# Reading a nanobody interface on acylphosphatase

The target was an acylphosphatase from Beijerinckiaceae, and the binder was a nanobody (VHH). The site was a mostly helical surface, offering hydrophobic side chains alongside charged ones and exposed backbone.

Target sequence: MSERALHVRVTGRVQGVNYRNFTVTAARGLAVEGWVRNCEDGSVEAALRGPGQALSDLIGIMRKGPPQGQVDDLEVRSADHGAAAEPPRDAYVF

Starting nanobody: QVQLQESGGGLVQAGGSLRLSCAASGSISGDAPMGWYRQAPGKQREFVAISNMGVTFYAGSVKGRFTISRDNAKNTVYLQMNSLEPEDTAVYYCNVVQGRVLYWGQGTQVTVSA

The two are predicted to dock like this:
Amino acid sequence: MSERALHVRVTGRVQGVNYRNFTVTAARGLAVEGWVRNCEDGSVEAALRGPGQALSDLIGIMRKGPPQGQVDDLEVRSADHGAAAEPPRDAYVF
Amino acid sequence: QVQLQESGGGLVQAGGSLRLSCAASGSISGDAPMGWYRQAPGKQREFVAISNMGVTFYAGSVKGRFTISRDNAKNTVYLQMNSLEPEDTAVYYCNVVQGRVLYWGQGTQVTVSA
Repeated sequence: MSERALHVRVTGRVQGVNYRNFTVTAARGLAVEGWVRNCEDGSVEAALRGPGQALSDLIGIMRKGPPQGQVDDLEVRSADHGAAAEPPRDAYVF
Repeated sequence: QVQLQESGGGLVQAGGSLRLSCAASGSISGDAPMGWYRQAPGKQREFVAISNMGVTFYAGSVKGRFTISRDNAKNTVYLQMNSLEPEDTAVYYCNVVQGRVLYWGQGTQVTVSA
């Protein structure tokens, strides 16, 4: 099983709309590890680690976002595998 | 603790339909994510569908044929499977995330004959 690590940045109406919890619950259902946090510029960022298909499924779910939110853009980049295991203090961990 | 029990599997001919149920024991919040996964012999378990805070998402291979739905009064999630194909043959599992814990059911066999 090949494991991938990704960094995701989400813009739009994504803070104050339960986006982090929406992401955490979806990630746990898919057995994706990592974290998600609110950024000072109003965006949300996440570091994800897991099987490539599970990451693709989670990103699809994150593009939809919770009912109260509006995702304008979601940017994905490759990340170091250790990034998902080193959550910032203010991150929600999954 | 949450325990999950799947039912509704069986043998069906291609083109047919089945409705799977997954009943949860104990209290789960109405917005707890519940999902369906499947594993065919010799393959890795794959995602099928999820209901998360009322938002549904489907694997591409089942989109348009399968529908996840939820009855919070019965603590039950359903998977309506239409236009079944032999490639849908698998053990189907449900799960839920409650209180940061992932719970799995025991699985129900779906067999689709040509």

Residues are numbered sequentially along each chain, not by an antibody scheme. All structures and binding effects here were computed, not measured in a lab. Each trial was made on, and compared with, the best design so far, called the reference.

## Trial 1: Arg100Leu

As a result of Arg100Leu, predicted affinity was gained. The binder's CDR3 arginine had lain against target Arg28, putting two positive charges together. Leucine kept the contact without the charge, which may have helped, although binder Val97 lost touch with Arg28. This became the reference.

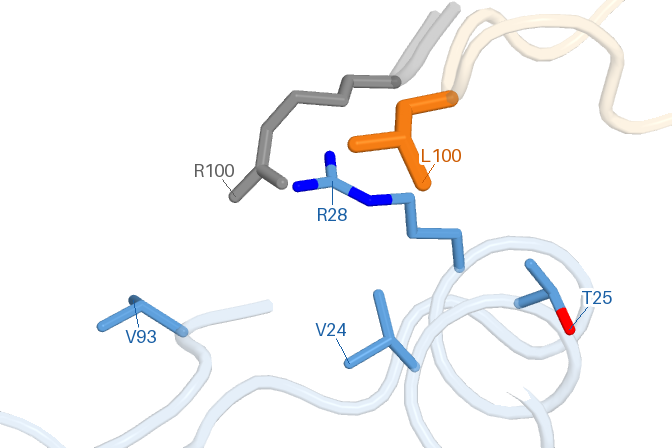
Arg100Leu near target Arg28, with the old side chain gray, the new one orange and target residues blue. Each close-up shows one of several predicted models, with close polar atoms joined by dashes; a bond that most other predictions lack is treated as absent in the text.

## Trial 2: Asn52Phe/Met53Phe

Basically, Asn52Phe/Met53Phe pushed predicted binding sharply downward. In CDR2, Phe52 still touched target Phe22 but lacked asparagine's hydrogen bonds to that residue's backbone and to Thr25. Phe53 traded target Asn18, Asn21 and Phe22 for Pro67, and binder Thr56 lost its backbone hydrogen bond to target Lys64. Two adjacent rings may have crowded the loop.

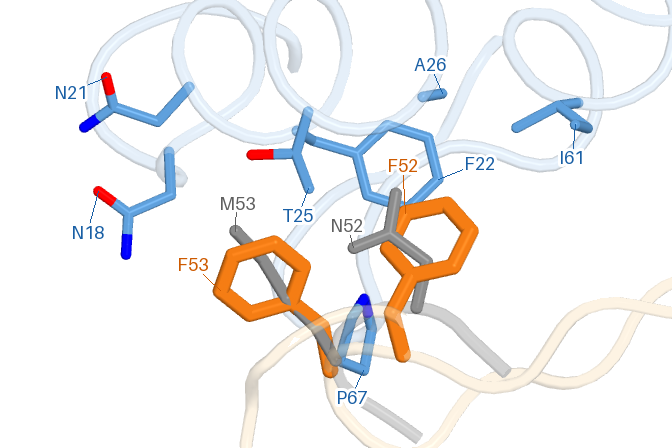
Asn52Phe/Met53Phe with target Asn21, Phe22, Thr25 and Pro67.

## Trial 3: Asn52Phe

With the reference as the baseline, Asn52Phe lowered predicted affinity. The ring reached target Phe22, Thr25, Ala26 and Ile61, but the hydrogen bonds went, as did binder Ile50's contact with Ile61. Broader packing apparently did not cover those losses.

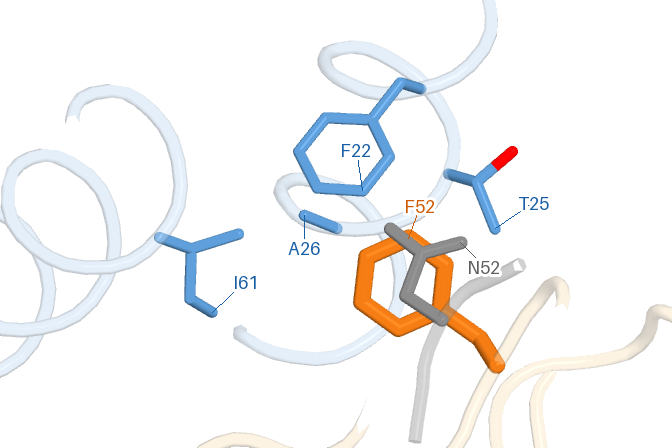
Asn52Phe among target Phe22, Thr25, Ala26 and Ile61.

## Trial 4: Asn52Phe/Leu102Arg

Predicted binding after Asn52Phe/Leu102Arg was stronger. Phe52 made the same contacts as in trial 3, so the difference pointed to CDR3 position 102. Leucine there had only grazed target Arg28 and Gly29, whereas arginine hydrogen-bonded to the backbone of both and touched Ala31. Its long, donor-rich side chain suits exposed carbonyls. Both mutations entered the reference.

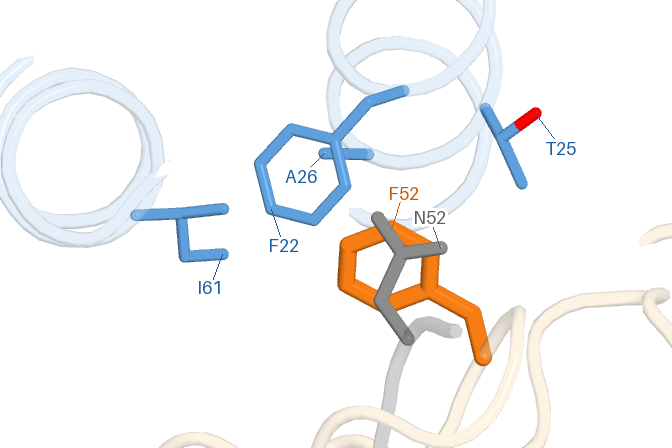
The Asn52Phe half of the pair, with target Phe22, Thr25, Ala26 and Ile61.

## Trial 5: Leu100Arg

All told, the Leu100Arg variant was predicted to bind more strongly. This undid trial 1: like leucine, arginine rested against target Arg28, and it brought back the like-charge pairing. The contacts did not explain the gain, but the preference here seemed to depend on the surrounding sequence. The reference now carried only Asn52Phe/Leu102Arg.

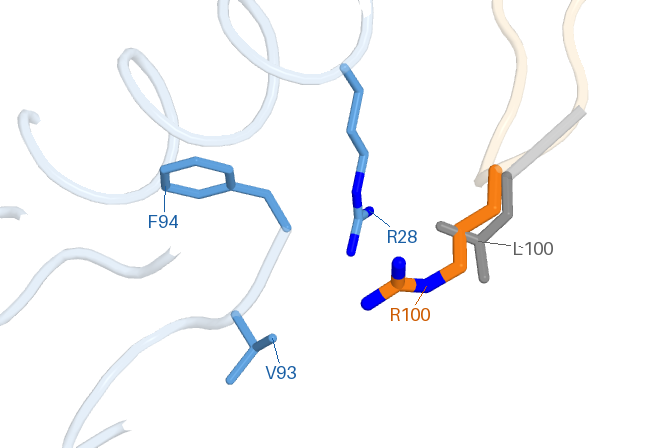
Leu100Arg with target Arg28, Val93 and Phe94.

## Trial 6: Met53Phe

As a result of Met53Phe, much predicted affinity was lost. The CDR2 ring kept methionine's contacts with target Phe22 and Thr25 and added Asn21, so no missing contact accounted for the drop. A rigid ring may fit this helix surface less well than a flexible chain.

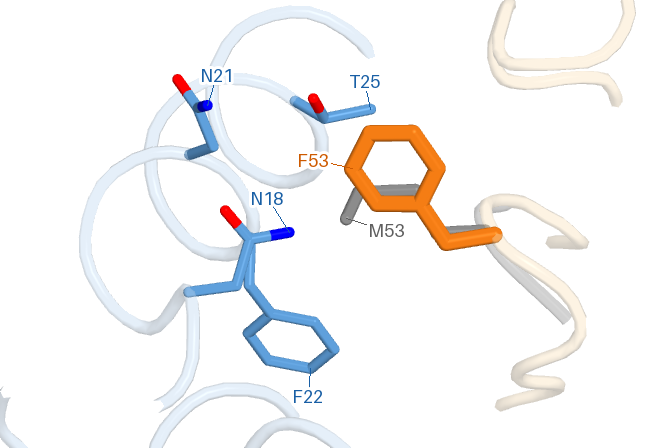
Met53Phe beside target Asn21, Phe22 and Thr25.

## Trial 7: Phe52Gly/Arg102His

Basically, Phe52Gly/Arg102His pushed modelled binding downward, and the nanobody adopted a different pose. Glycine gave up the ring's hydrophobic patch, only brushing target Thr25. His102 replaced arginine's backbone bonds to target Arg28 and Gly29 with hydrogen bonds to Arg28 and the Val93 backbone, and touched Phe94. Neither mutation could be blamed alone.

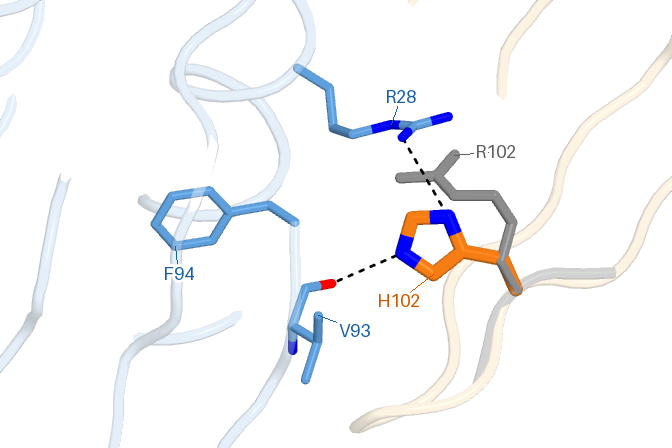
Arg102His near target Arg28, Val93 and Phe94, with the old binder laid onto the new pose.

## Trial 8: Pro33Glu

Against the reference, Pro33Glu greatly lowered predicted affinity. The CDR1 proline had nestled against target Thr25 and Gly29, and the variant could not be placed reliably. A larger, charged side chain probably suited that close approach poorly, and proline's rigidity may also have mattered.

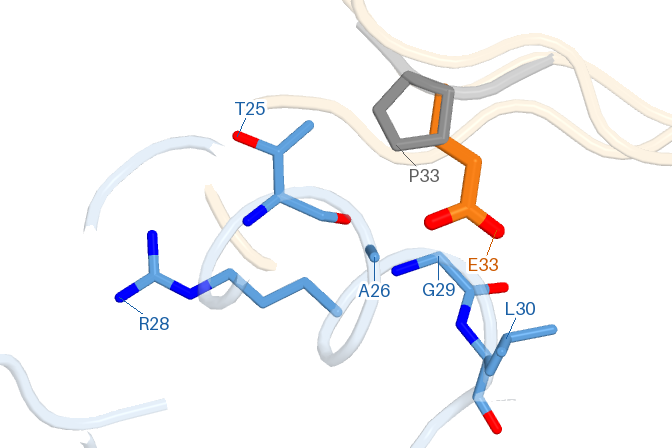
Pro33Glu laid onto the earlier pose, near target Thr25 and Gly29.

## Trial 9: Met53Phe/Phe57Tyr

Predicted binding after Met53Phe/Phe57Tyr was weaker. Phe53 again added target Asn21, while CDR2 Tyr57 kept phenylalanine's contacts with target Asp57, Gly60 and Ile61. The drop was smaller than with Met53Phe alone, suggesting that tyrosine was tolerated or even helpful in this pairing, though it was never tried alone.

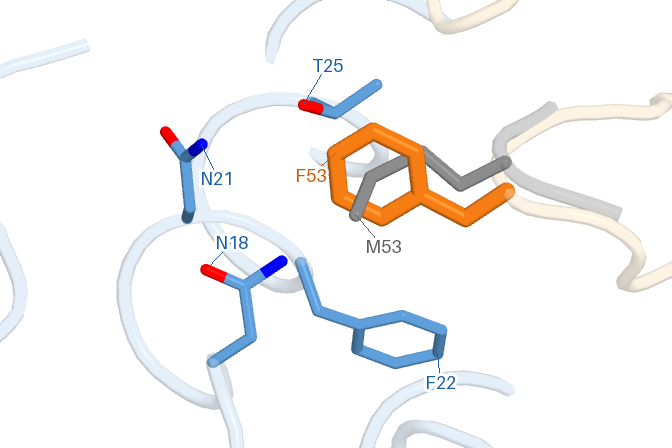
The Met53Phe half of the pair, with target Asn21, Phe22 and Thr25.

## Trial 10: Arg102Tyr

All told, the Arg102Tyr variant was predicted to bind far more weakly. It had no trustworthy docked arrangement. Tyrosine, stiff and with a single side-chain donor, presumably could not reproduce arginine's grip on the backbone of target Arg28 and Gly29.

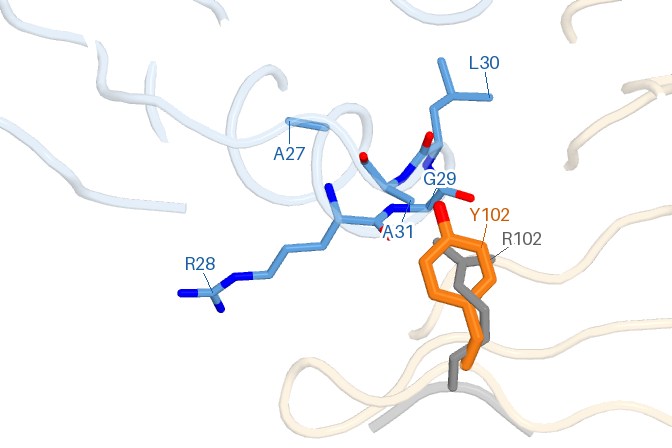
Arg102Tyr laid onto the earlier pose, near target Arg28, Gly29 and Ala31.

## Trial 11: Asp31Gly/Gly99Asp

As a result of Asp31Gly/Gly99Asp, predicted affinity fell steeply. Binder Asp31 (CDR1) and Gly99 (CDR3) had only skimmed target Thr25 and Arg28, respectively, yet the variant's placement became uncertain. Such faint contacts explained little, but moving glycines in or out can reshape loops.

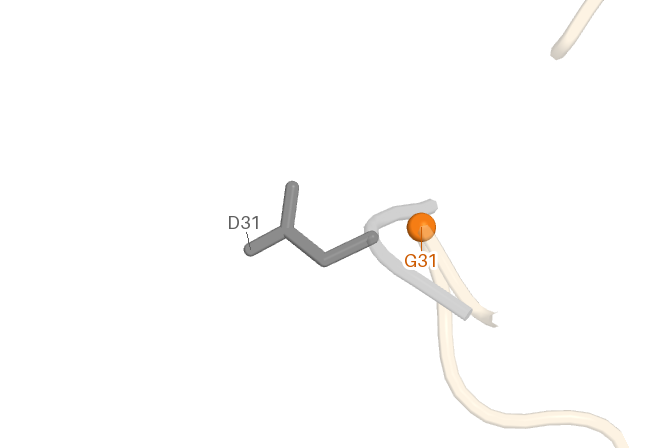
Asp31Gly laid onto the earlier pose, with no target residue close enough to draw.

## Trial 12: Phe52Asn/Met53Ser

Basically, Phe52Asn/Met53Ser pushed expected binding downward. Asn52 exchanged the ring's broad packing for contact with target Thr25 and a hydrogen bond to its backbone, while Ser53 held no lasting contact. The pose shifted, and framework Tyr37 lost its hydrogen bond to the target Gly29 backbone. Shedding two hydrophobic side chains likely loosened CDR2.

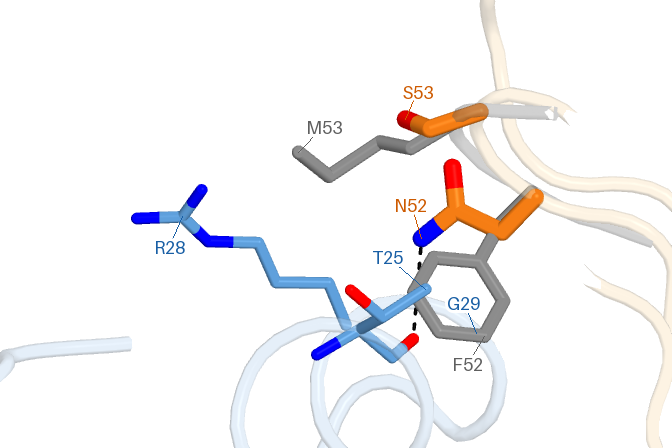
Phe52Asn/Met53Ser near target Thr25, Arg28 and Gly29, with the old binder laid onto the new pose.

## Trial 13: Ile50Leu/Met53Trp

Relative to the reference, Ile50Leu/Met53Trp lowered predicted affinity severely. In CDR2, Ile50 had sat against target Gly29, which leucine hardly reached. Trp53 left target Thr25 for Asn18 and Asn21 while keeping Phe22, and binder Val55 lost target Phe22 and Lys64. Bulk at 53 was a plausible culprit, but was not isolated here.

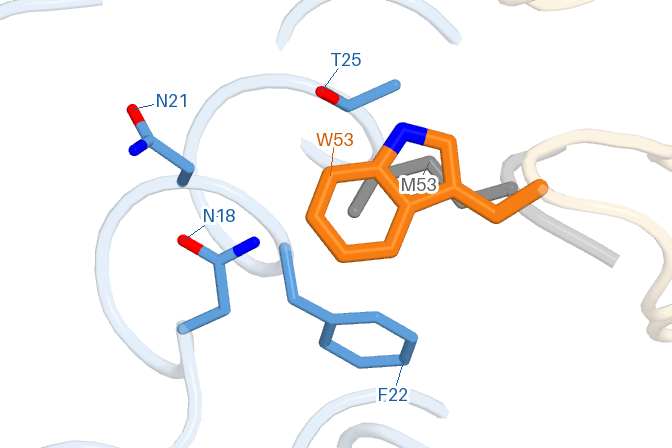
Met53Trp beside target Asn18, Asn21, Phe22 and Thr25.

## Trial 14: Met53Ser

Predicted binding after Met53Ser was much weaker. Serine lost target Phe22 and scarcely met Thr25, and binder Arg100 no longer packed against target Arg28. With both rings and a short polar residue faring poorly, position 53 seemed to need hydrophobic reach plus flexibility.

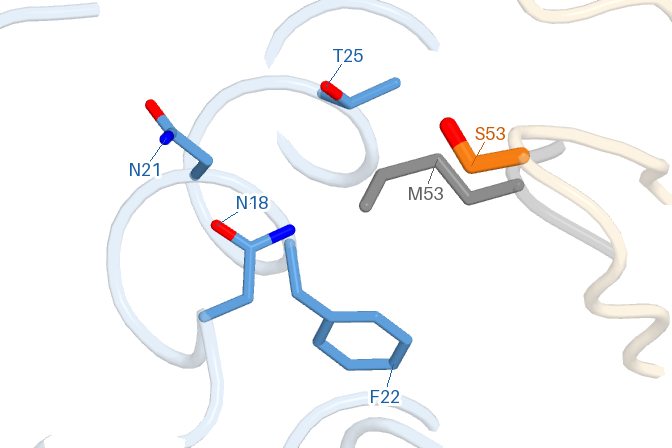
Met53Ser with target Phe22 and Thr25.

## Trial 15: Val55Leu

All told, the Val55Leu variant was predicted to bind about the same. This CDR2 residue kept target Phe22 and swapped Lys64 for Pro67. Binder Phe57 moved from target Asp57 and Gly60 toward Phe22 and Lys64, and binder Thr56 lost its hydrogen bond. Gains and losses apparently balanced, and the reference kept valine.

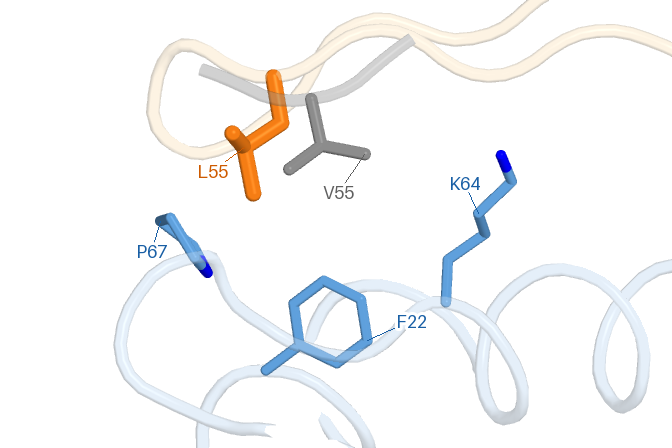
Val55Leu among target Phe22, Lys64 and Pro67.

## Trial 16: Ala32Asp

As a result of Ala32Asp, predicted affinity was neither gained nor lost to any clear degree. Neither residue at this CDR1 position engaged the target consistently, so the added charge probably had little to act on. Alanine stayed.

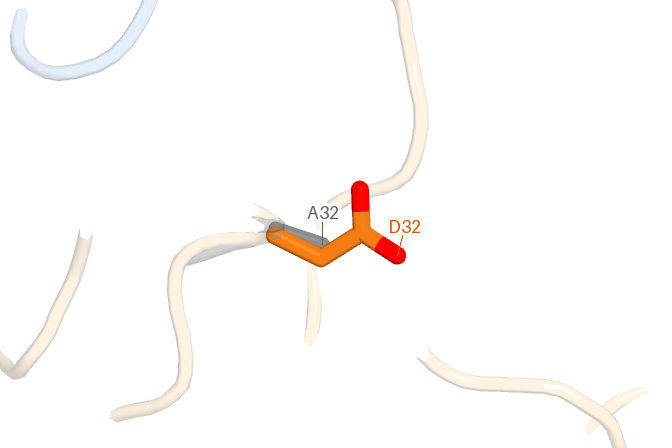
Ala32Asp, with no target residue close enough to draw.

## Trial 17: Gly30Ser

Basically, Gly30Ser left predicted binding about where it was. This CDR1 position also had no persistent target contact before or after, and the loop seemed to accept a small side chain. The reference was unchanged.

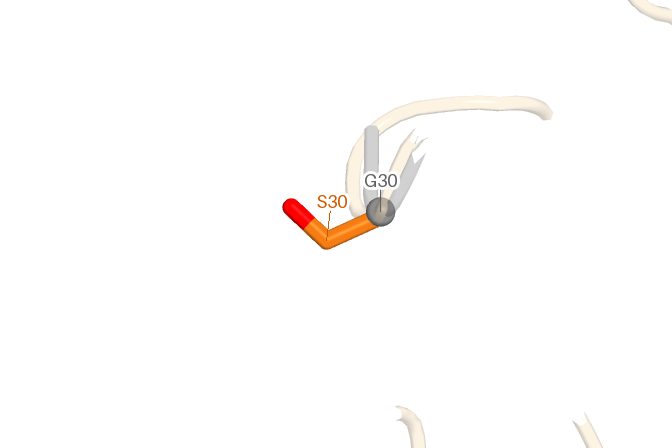
Gly30Ser, with no target residue near enough to show.

## Trial 18: Phe57Met/Val97Ile

With the reference as the baseline, Phe57Met/Val97Ile lowered predicted affinity heavily. Binder Phe57 had covered target Asp57, Gly60 and Ile61, while CDR3 Val97 had fitted against target Arg28 and Gly29. No dependable complex emerged. Losing the flat ring, crowding Gly29, or both could have been responsible.

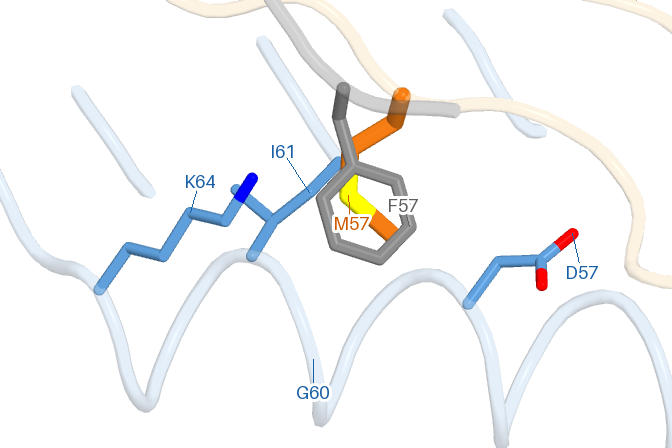
Phe57Met near target Asp57, Gly60, Ile61 and Lys64.

## Trial 19: Thr56Asp/Phe57Leu

Predicted binding after Thr56Asp/Phe57Leu was far weaker. In CDR2, Asp56 lost threonine's backbone hydrogen bond to target Lys64, despite a charge that might have attracted it. Leu57 kept target Asp57 and Ile61 but traded Gly60 for Leu30. Binder Tyr37 also lost its bond to target Gly29, suggesting a wider disturbance that could not be assigned to either mutation.

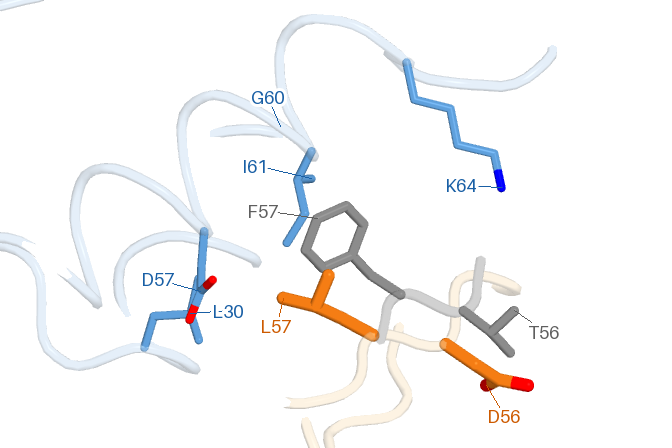
Thr56Asp/Phe57Leu with target Leu30, Asp57, Gly60, Ile61 and Lys64.

## What this target wants from a binder

The best design came from trial 5 and differed from the start only by Asn52Phe/Leu102Arg. It was predicted to bind far better than the start, with a confidently modelled interface.

Final sequence: QVQLQESGGGLVQAGGSLRLSCAASGSISGDAPMGWYRQAPGKQREFVAISFMGVTFYAGSVKGRFTISRDNAKNTVYLQMNSLEPEDTAVYYCNVVQGRVRYWGQGTQVTVSA

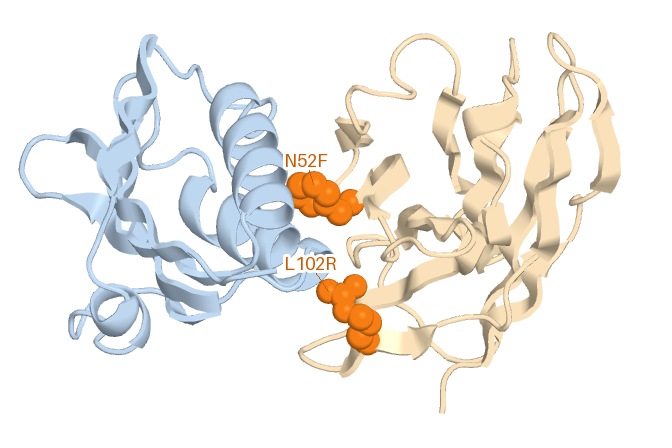
The final complex, with the target pale blue, the binder pale orange and the side chains at 52 and 102 as orange spheres.

The predictions favored close packing around target Gly29, supplied by binder Pro33, Ile50 and Val97, plus hydrogen bonds to the target backbone there from binder Tyr37 and Arg102. Framework Phe47 covered neighboring target Leu30. Binder Arg100 was preferred over leucine in this setting, despite the charge of target Arg28.

In CDR2, they favored phenylalanine at 52 over target Phe22 and Ile61, provided Arg102 accompanied it, with flexible methionine at 53 and either valine or leucine at 55. An aromatic ring at 57, over target Gly60, also looked preferable, although its nonaromatic replacements were only tested in pairs.

The predictions argued against rings or serine at binder position 53, glutamate at 33 and tyrosine at 102, while 30 and 32 tolerated the substitutions tried. Neither extra contacts nor relief of a like-charge pair reliably improved predicted binding, so each mutation needed judging alongside its neighbors.